Antibody substitutions at the surface of NlpD

An arginine, set in a loop between a leucine and a glycine, was the most distinctive residue of this site on the murein hydrolase activator NlpD from Betaproteobacteria. The binder was an antibody Fv. All structures and changes in binding described here were computed, not measured.

Target sequence: MAWAWPTEGKMTKGYSDSNKGIEISGRMGQPVLAAGDGKVVYSGAGLRGYGKLIIIKHNKTFLSAYAHNSQLLVKEGQTVKKGQKIAEMGNTDADQVKLHFEIRRYGKPVDPMQYLEHKS

Starting design: VH: QVQLVQSGAEVKKPGASVKVSCKASGYTFTNYNVHWVRQAPGQGLEWMGETNPYDGSTTYNEKFKGKATMTRDTSTSTAYMELSSLRSEDTAVYYCTISRRSSPALHYWGQGTLVTVSS VL: DIVMTQTPLSLSVTPGQPASISCRSSQSLVDPLGDNVLEWYLQKPGQSPKLLIYKASNRASGVPDRFSGSGSGTDFTLKISRVEAEDVGVYYCFQPLDKIDTFGQGTKLEIK

A model of the two together, with the target as the first chain:
């Protein structure tokens, strides 16, 4: 599948042993977009440390996660398309306004920079 | 470097109250949740609750509701835990410990505060 | 509340031999991302607890590689491949999955 960037902004933290995704700075309320087609398998605030969180199952291999949102615009069970607005950026369970974005391959975190479309 | 320095040992009589302090340094105080953990003599660890110092919201273990009150002062980077209506069963070491808001692991611990309740 | 049950509650180990501690939870500790939200702590005599393992199998910074965590769902294990004298103390499993966090009862490790 082809992965789109989930939001605009400056990447302030990359994938590492201590950070299981990437972090992108932006403004409160800024659109957060589905990085690919899939089904929402989680939409809520029940995972400590993620704030208001969406998880999308894209296929048998891949999930994506969209953390720290101020507003969730999709519900568990909903089908979404790549580029669809699914949330608004926030700072829930975070020290600043940002998106924390993860890609999981067979349940394991992977570096999203190896999957996201090159934009330069 | 991250440090959590707790107030000194206390000896109290039954019925009194005690307020334990936990002074934080070496990090942005409002970015980490503060947890309180009890250890009675010869016993295991018990999680009492946690405070988000950004807004002061607190989650209590049900066992300690009405017994413990957890607060913070962001201007001094200090968390507090107050025990009311002390009984001999409240004799324990009380720890403060912190987690990053983005991760629940308790990486840094205070030295503990012994509270002794005796008649 | 999620109940955490450790076995054994006490063990005595010859230096250089392996040790294994079990922790069982009353509910699955798997979160919607698929992570096992289970931690291990060591409290050495006279000291504050220290984090050893987080998310079931990841060693905290500075923890020797003779410590390893494994397991998933409701059953978890801490292993020490070669016990050393400085490993004495009480080991706790801990679950911070939901709003109310809980420790296991503790396992006291002694050198014989």
């Amino acid at each position: 599948m082809a992965w789109a960037w989930p939001t605009e902004g400056k990447m302030t933290k990359g994938y590492s042993d201590s950070n299981k995704g990437i972090e992108i700075s932006g403004r409160m309320g800024q659109p957060v977009l589905a990085a690919g087609d899939g089904k929402v398998v989680y939409s809520g605030a029940g995972l400590r440390g993620y704030g208001k969180l969406i998880i999308i199952k894209h296929n048998k291999t891949f999930l994506s996660a969209y953390a720290h949102n101020s507003q969730l615009l999709v519900k568990e069970g909903q089908t979404v398309k790549k580029g669809q607005k699914i949330a608004e950026m926030g700072n829930t369970d975070a020290d600043q306004v940002k998106l924390h974005f993860e890609i999981r391959r067979y349940g394991k975190p992977v570096d999203p920079m190896q999957y996201l479309e090159h934009k330069s | 470097q991250v440090q959590l320095v707790q107030s000194g040992a206390e000896v109290k009589k039954p019925g009194a109250s005690v307020k334990v302090s936990c002074k934080a340094s070496g990090y942005t105080f409002t970015n980490y949740n503060v947890h309180w953990v009890r250890q009675a003599p010869g016993q295991g660890l018990e999680w009492m609750g946690e405070t988000n110092p950004y807004d002061g919201s607190t989650t209590y273990n049900e066992k300690f509701k009405g017994k413990a009150t957890m607060t913070r002062d962001t201007s001094t980077s200090t968390a507090y835990m107050e025990l009311s209506s002390l009984r001999s069963e409240d004799t324990a070491v009380y720890y403060c410990t912190i987690s990053r808001r983005s991760s629940p692991a308790l990486h840094y611990w205070g030295q503990g505060t012994l509270v002794t309740v005796s008649s | 509340d999620i109940v955490m049950t450790q076995t054994p509650l006490s063990l005595s180990v010859t230096p250089g031999q392996p040790a294994s501690i079990s922790c069982r939870s009353s509910q699955s500790l798997v979160d919607p991302l698929g992570d096992n939200v289970l931690e291990w702590y060591l409290q050495k005599p006279g000291q504050s607890p220290k984090l050893l393992i987080y998310k079931a199998s990841n060693r905290a910074s500075g923890v020797p590689d003779r410590f390893s965590g494994s397991g998933s769902g409701t059953d978890f294990t801490l292993k020490i491949s070669r016990v050393e004298a400085e490993d004495v103390g009480v080991y706790y499993c801990f679950q911070p999955l939901d709003k109310i966090d809980t420790f296991g009862q503790g396992t006291k490790l002694e050198i014989k």

Numbering runs sequentially along each chain, and binder residues are marked VH or VL. At the start, target R48 formed salt bridges with VH E50 and VL D101 and hydrogen bonds with the backbone of VL D98 and K99. In CDR-L1, VL D31, P32 and L33 gathered around target L47, while VL D35 paired with target R104. VH N31 and R101 met target D95 and D93, respectively. This was the first working design.

Trial 1 changed P to S at position 32 and D to S at position 101 of VL, and predicted recognition of the target was poorer than in the working design. VL P32 had rested against target Y42 and L47, and VL D101 had paired with target R48. Serine offers neither proline's nonpolar ring nor aspartate's charge, so either loss could have mattered. The variant could not be placed reliably on the target.

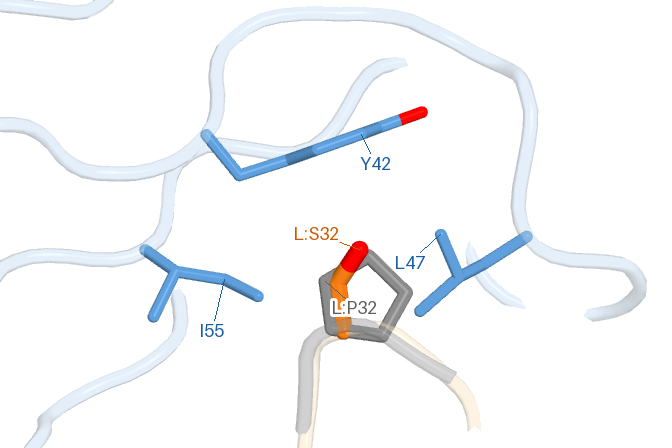
P to S at VL position 32, with the old side chain in gray, the new one in orange and target Y42, L47 and I55 in blue. The close-ups each come from a single predicted structure, whose polar contacts are dashed; a bond that most other predictions lack is treated as absent in the text.

Trial 2 changed E to Y at position 50 of VH, and in simulations of the complex the variant was predicted to bind more favorably. A salt bridge to target R48 gave way to tyrosine packing against the same residue. An aromatic ring can suit arginine's flat, charged end, and with VL D101 already supplying a countercharge, packing may have been worth more than this acid. The substitution was carried forward.

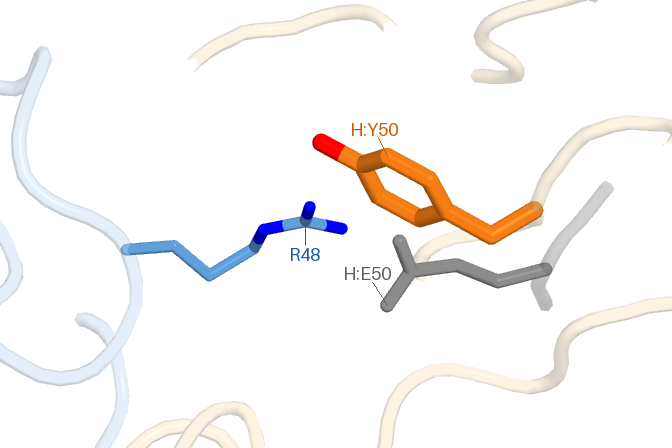
E to Y at VH position 50, beside target R48.

In trial 3, once L to W at position 33 and Y to N at position 54 of VL were made, the predicted interaction was severely undermined. VL L33 had nestled among target L47, Y50, I55 and R104, whereas the framework residue VL Y54 had no consistent contact. No dependable binding arrangement emerged. Tryptophan may have been too bulky for this largely nonpolar patch, although the framework substitution could also have contributed.

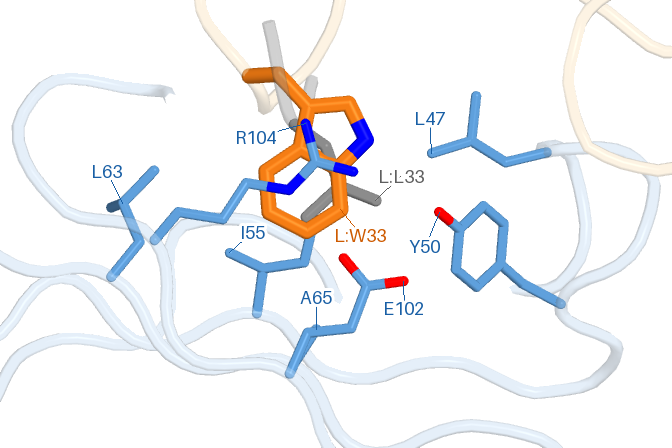
L to W at VL position 33, among target residues including L47, Y50, I55 and R104.

Trial 4 changed L to G at position 33 and D to S at position 98 of VL, and modelled recognition was far poorer, with the variant's placement uncertain. Glycine removed the side chain that had covered target L47, Y50 and I55. VL D98 had bonded to target R48 through its backbone, which serine could in principle also do, so the missing leucine seemed the likelier cause, though it was not tested alone.

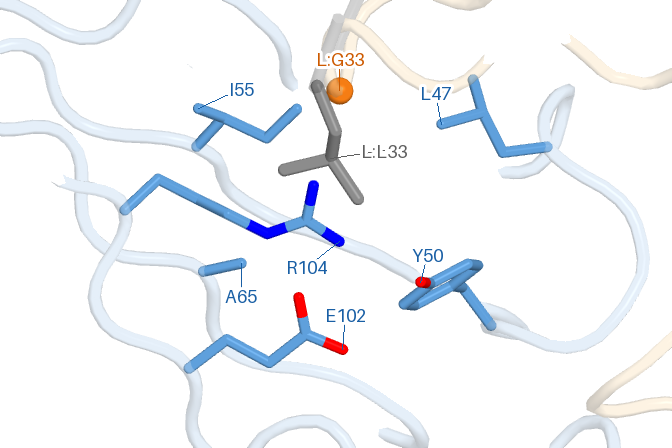
L to G at VL position 33, overlaid on the earlier design's pose near target L47, Y50, I55 and R104.

Trial 5 changed P to D at position 104 of VH, and the variant was predicted to bind less favorably. The proline had only grazed target R48, and the aspartate found no lasting partner. The binder shifted: VH N31 gained contacts with target N91, D93 and A94, while VH R101 lost its hold on target D93 and A94 and VL D98 lost its bond to target R48. Proline restricts the backbone, so its value may have lain in shaping CDR-H3.

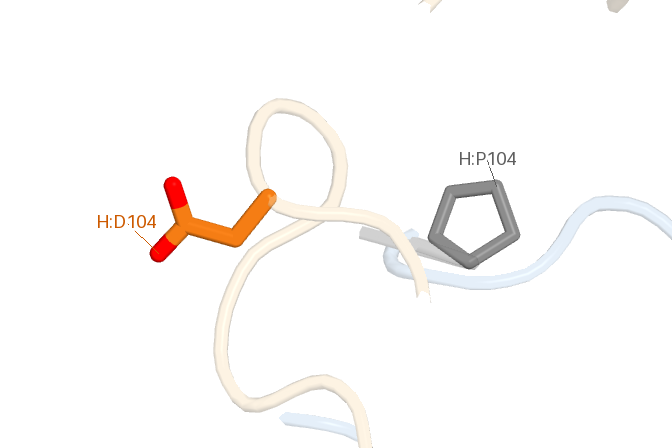
P to D at VH position 104, with the old binder overlaid on the new pose and no target residue near enough to draw.

In trial 6, once R to N at position 100 of VH and P to I at position 32 of VL were made, the computed interaction was weakened. In the working design, VH R100 formed a salt bridge with target D95, which the shorter, neutral asparagine did not engage. VL I32 kept the contacts with target Y42 and L47 and added V41 and I55, but hydrogen bonds from VH R101 and VL D98 disappeared. The wider nonpolar contact apparently did not make up for these losses.

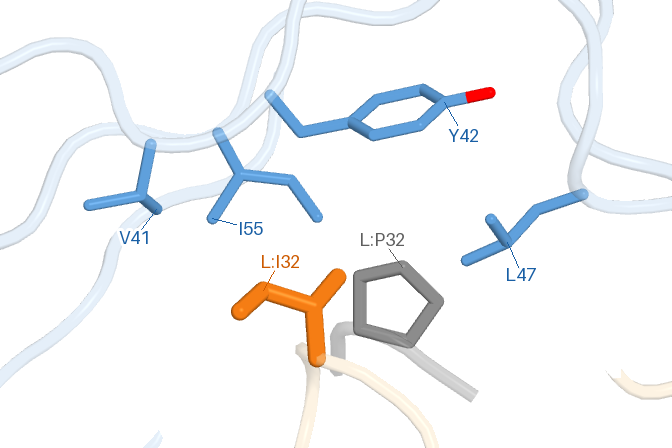
P to I at VL position 32, with target V41, Y42, L47 and I55.

Trial 7 changed N to Y at position 33 of VH, and predicted recognition was about equal to that of the working design. The asparagine had made no regular contact, while the tyrosine lay against target R48 and hydrogen bonded to target D93. These added contacts did not explain the lack of gain, and the substitution was not kept.

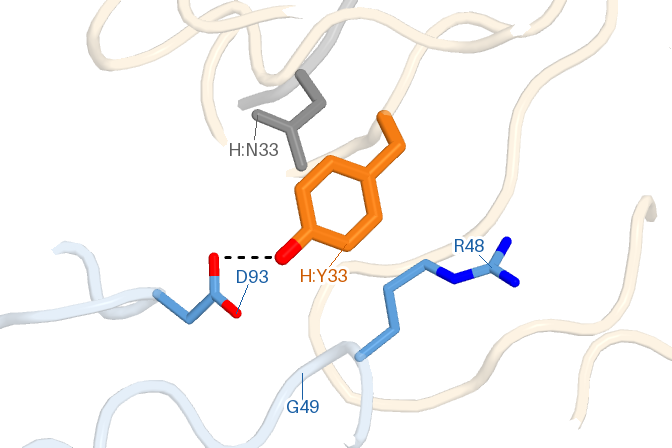
N to Y at VH position 33, with target R48, G49 and D93.

Trial 8 changed R to K at position 100 and S to D at position 103 of VH, and modelled binding was less favorable. Lysine retained the positive charge but not the salt bridge to target D95, and aspartate lost the serine's light touch on target G49. Arginine's longer reach and forked hydrogen-bonding group may have been needed, though the two effects could not be separated.

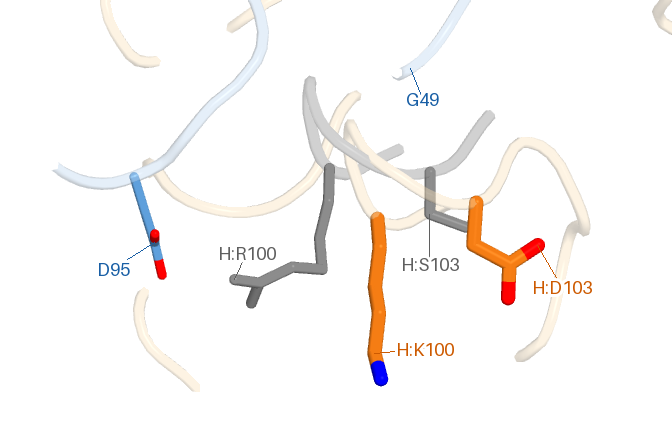
R to K at VH position 100 and S to D at VH position 103, with target G49 and D95.

In trial 9, once S to K at position 99 of VH and P to K at position 32 of VL were made, the modelled interaction was undermined. Neither residue at VH position 99 engaged the target consistently. VL K32 stayed against target Y42, left L47 and formed a salt bridge with target E76. The binder moved, bringing VH N31 onto target D93 and A94 in place of VH R101. Either lysine could have prompted that shift.

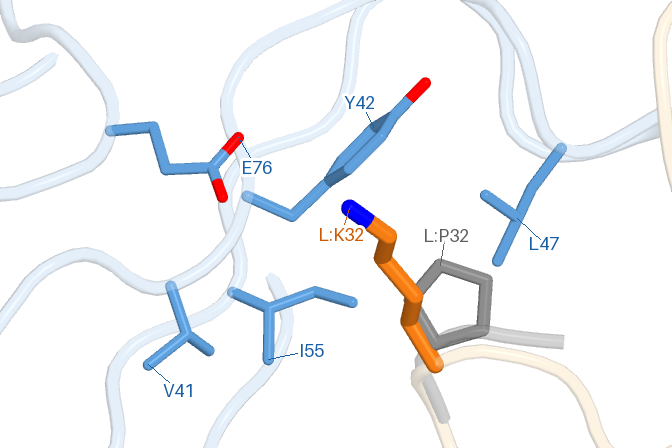
P to K at VL position 32, with target V41, Y42, L47, I55 and E76.

Trial 10 changed P to E at position 104 of VH, and computed recognition was poorer. The proline had lain at the edge of target R48, but no trustworthy placement showed what glutamate did there. Both acids had now fared worse despite the nearby arginine, consistent with loop shape mattering more than charge at this position.

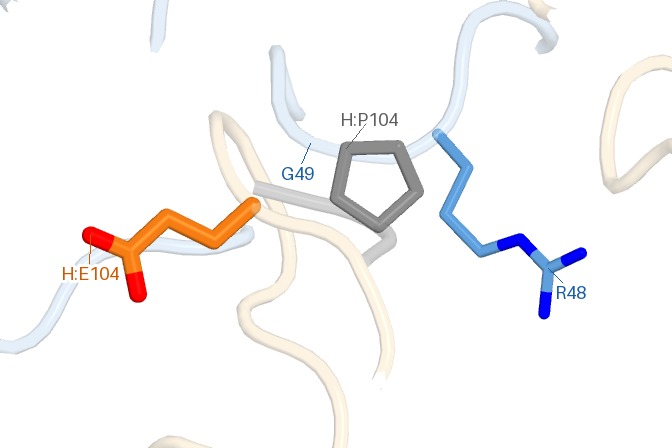
P to E at VH position 104, overlaid on the earlier design's pose near target R48 and G49.

Trial 11 changed R to H at position 100 of VH, and in the simulated complex the variant was predicted to bind less favorably. Histidine, shorter and mostly uncharged at neutral pH, lost the salt bridge to target D95 and made no stable contact in its place. This single substitution supported the value of the arginine, which trials 6 and 8 had only suggested.

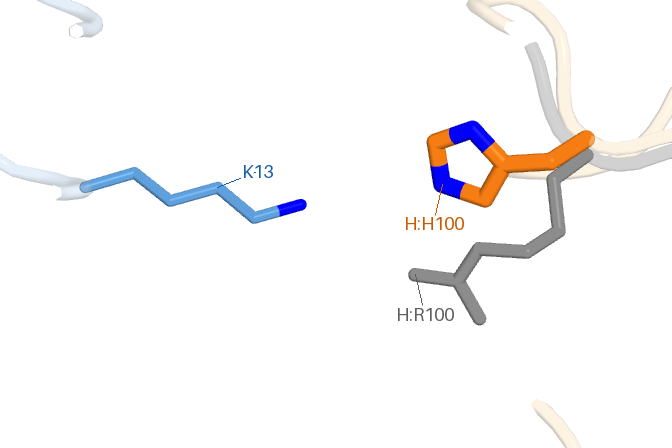
R to H at VH position 100, with the old binder overlaid on the new pose and target K13 drawn.

In trial 12, once D to G at position 31 of VL was made, the predicted interaction was greatly weakened. The aspartate had leaned on target L47, and the variant had no well-defined placement. That contact alone hardly explained so large an effect. Glycine's flexibility may have loosened the loop that presented VL L33 and D35.

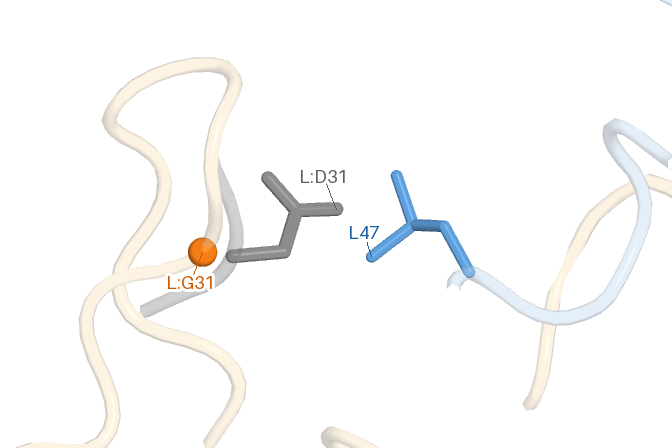
D to G at VL position 31, beside target L47.

Trial 13 changed V to T at position 34 and P to F at position 104 of VH, and modelled recognition was poorer. VH position 34 had no persistent contact before or after. Phenylalanine packed against target R48, which proline had merely brushed. The result again fitted a structural role for the proline, although the threonine could have had an indirect cost.

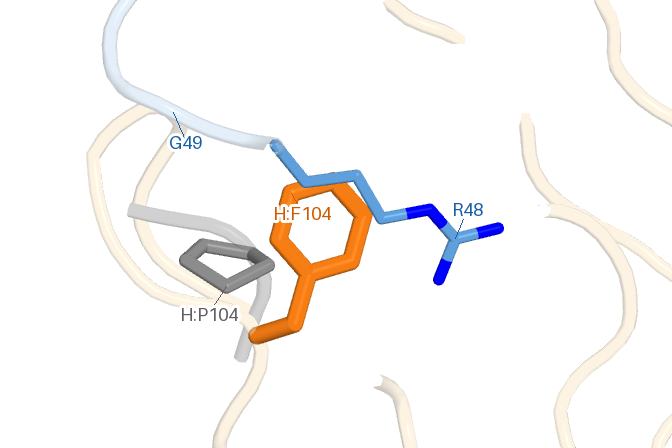
P to F at VH position 104, with target R48 and G49.

Trial 14 changed S to A at position 102 of VH, and computed binding was less favorable. The serine had lightly touched target G49 and D93, and the alanine variant could not be positioned with confidence. Since alanine lacks only the hydroxyl, that group may have helped organize CDR-H3 or its polar surroundings.

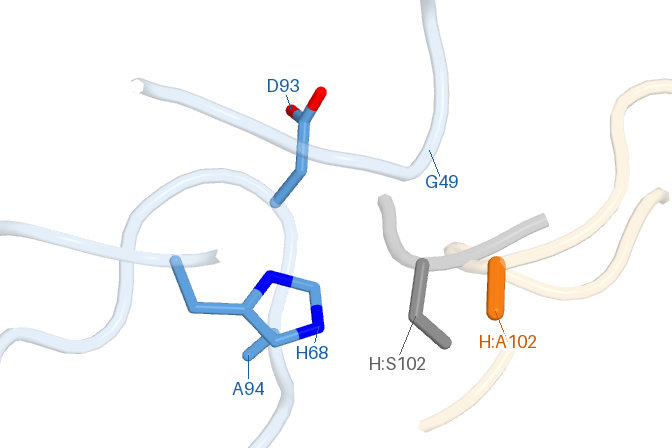
S to A at VH position 102, with target G49, H68, D93 and A94.

In trial 15, once Y to Q at position 54 and S to E at position 99 of VH were made, the predicted interaction was greatly strengthened. Neither original residue had held a steady contact, nor did VH Q54, and VH E99 only just reached target R48. VH P104 settled against target G49, while hydrogen bonds from VH R101 to target A94 and from VL D98 to target R48 were lost. Negative charge near the target arginine may have helped, which would fit the poorer result with lysine at VH position 99. However, the contacts did not explain the size of the gain, and neither substitution was isolated. Both entered the working design.

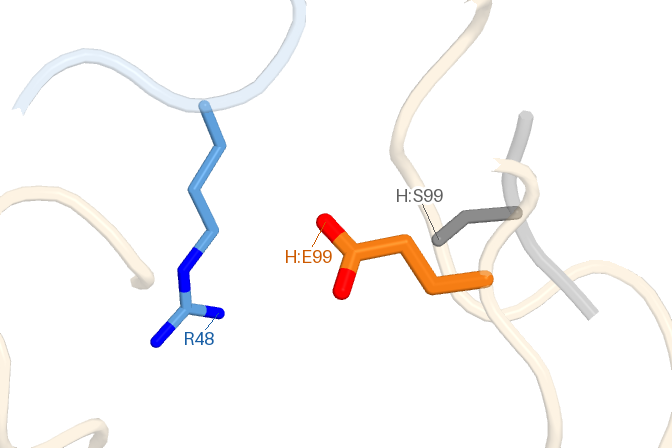
S to E at VH position 99, near target R48.

Trial 16 changed P to K at position 32 and P to T at position 96 of VL, and computed recognition was improved over the updated working design. VL K32 lay against target Y42 and L47 as proline had, presumably using the hydrocarbon part of its side chain. VL T96, like its predecessor, skimmed target R48. The backbone bond from VL D98 to that arginine returned, while VH N31 lost its hydrogen bond to target D95 and VL L33 its packing on target R104. The same lysine had appeared in trial 9, so the accompanying substitutions seemed to matter. Both substitutions were kept.

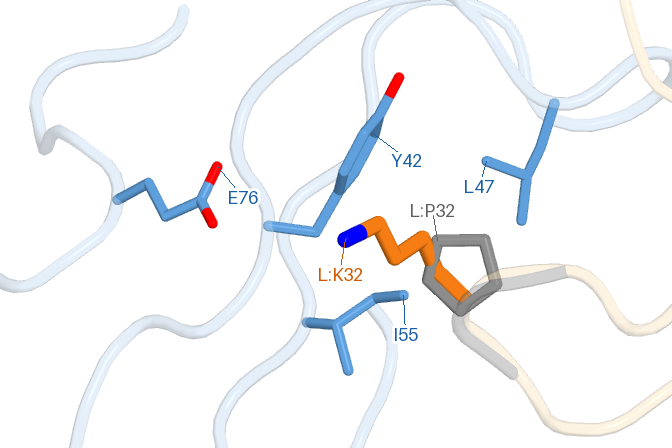
P to K at VL position 32, with target Y42, L47, I55 and E76.

In trial 17, once L to S at position 33 and D to E at position 35 of VL were made, the modelled interaction was severely undermined. VL L33 had covered target L47, Y50 and I55 and bonded through its backbone to target R104, the salt-bridge partner of VL D35. No reliable arrangement was found for the variant. A small polar serine probably suited the nonpolar patch poorly, and the longer acid may have disturbed the charge pair.

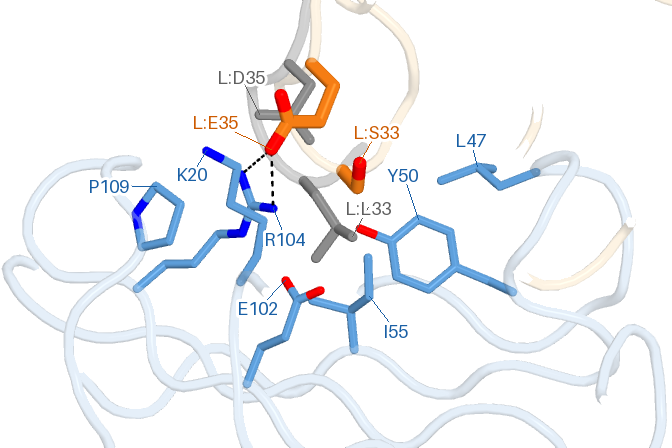
L to S at VL position 33 and D to E at VL position 35, with target residues including L47, Y50, I55 and R104.

The best design overall came from trial 16. It carried E to Y at position 50, Y to Q at position 54 and S to E at position 99 of VH, with P to K at position 32 and P to T at position 96 of VL. It was predicted to bind far better than the start, and its interface was modelled with confidence.

Final design: VH: QVQLVQSGAEVKKPGASVKVSCKASGYTFTNYNVHWVRQAPGQGLEWMGYTNPQDGSTTYNEKFKGKATMTRDTSTSTAYMELSSLRSEDTAVYYCTIERRSSPALHYWGQGTLVTVSS VL: DIVMTQTPLSLSVTPGQPASISCRSSQSLVDKLGDNVLEWYLQKPGQSPKLLIYKASNRASGVPDRFSGSGSGTDFTLKISRVEAEDVGVYYCFQTLDKIDTFGQGTKLEIK

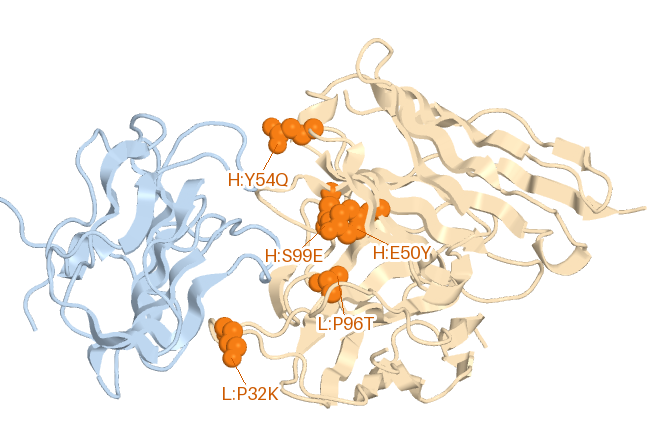
The whole final complex, with the target in pale blue, the binder in pale orange and side chains that differ from the start as orange spheres.

The predictions favored a binder that covered target L47, Y50 and I55 with leucine at VL position 33, flanked by VL D31 against target L47 and VL D35 paired with target R104. VL position 32 accommodated proline or, in the final combination, lysine against target Y42 and L47. Around target R48, they favored a design with a salt bridge from VL D101 and a backbone bond from VL D98. Tyrosine was preferred to glutamate at VH position 50, although its packing was not among the final design's main contacts. VH E99 with Q54, and VL K32 with T96, were supported only as pairs. In CDR-H3, the preferred residues were VH R100 for target D95, VH S102 beside R101 at target D93, and VH P104 against target R48 and G49.

The predictions argued most strongly against glycine at VL position 31 and against variants that replaced VL L33, each of which also carried a second substitution. They also disfavored every tested replacement of VH R100, S102 or P104, even when the variant gained new contacts.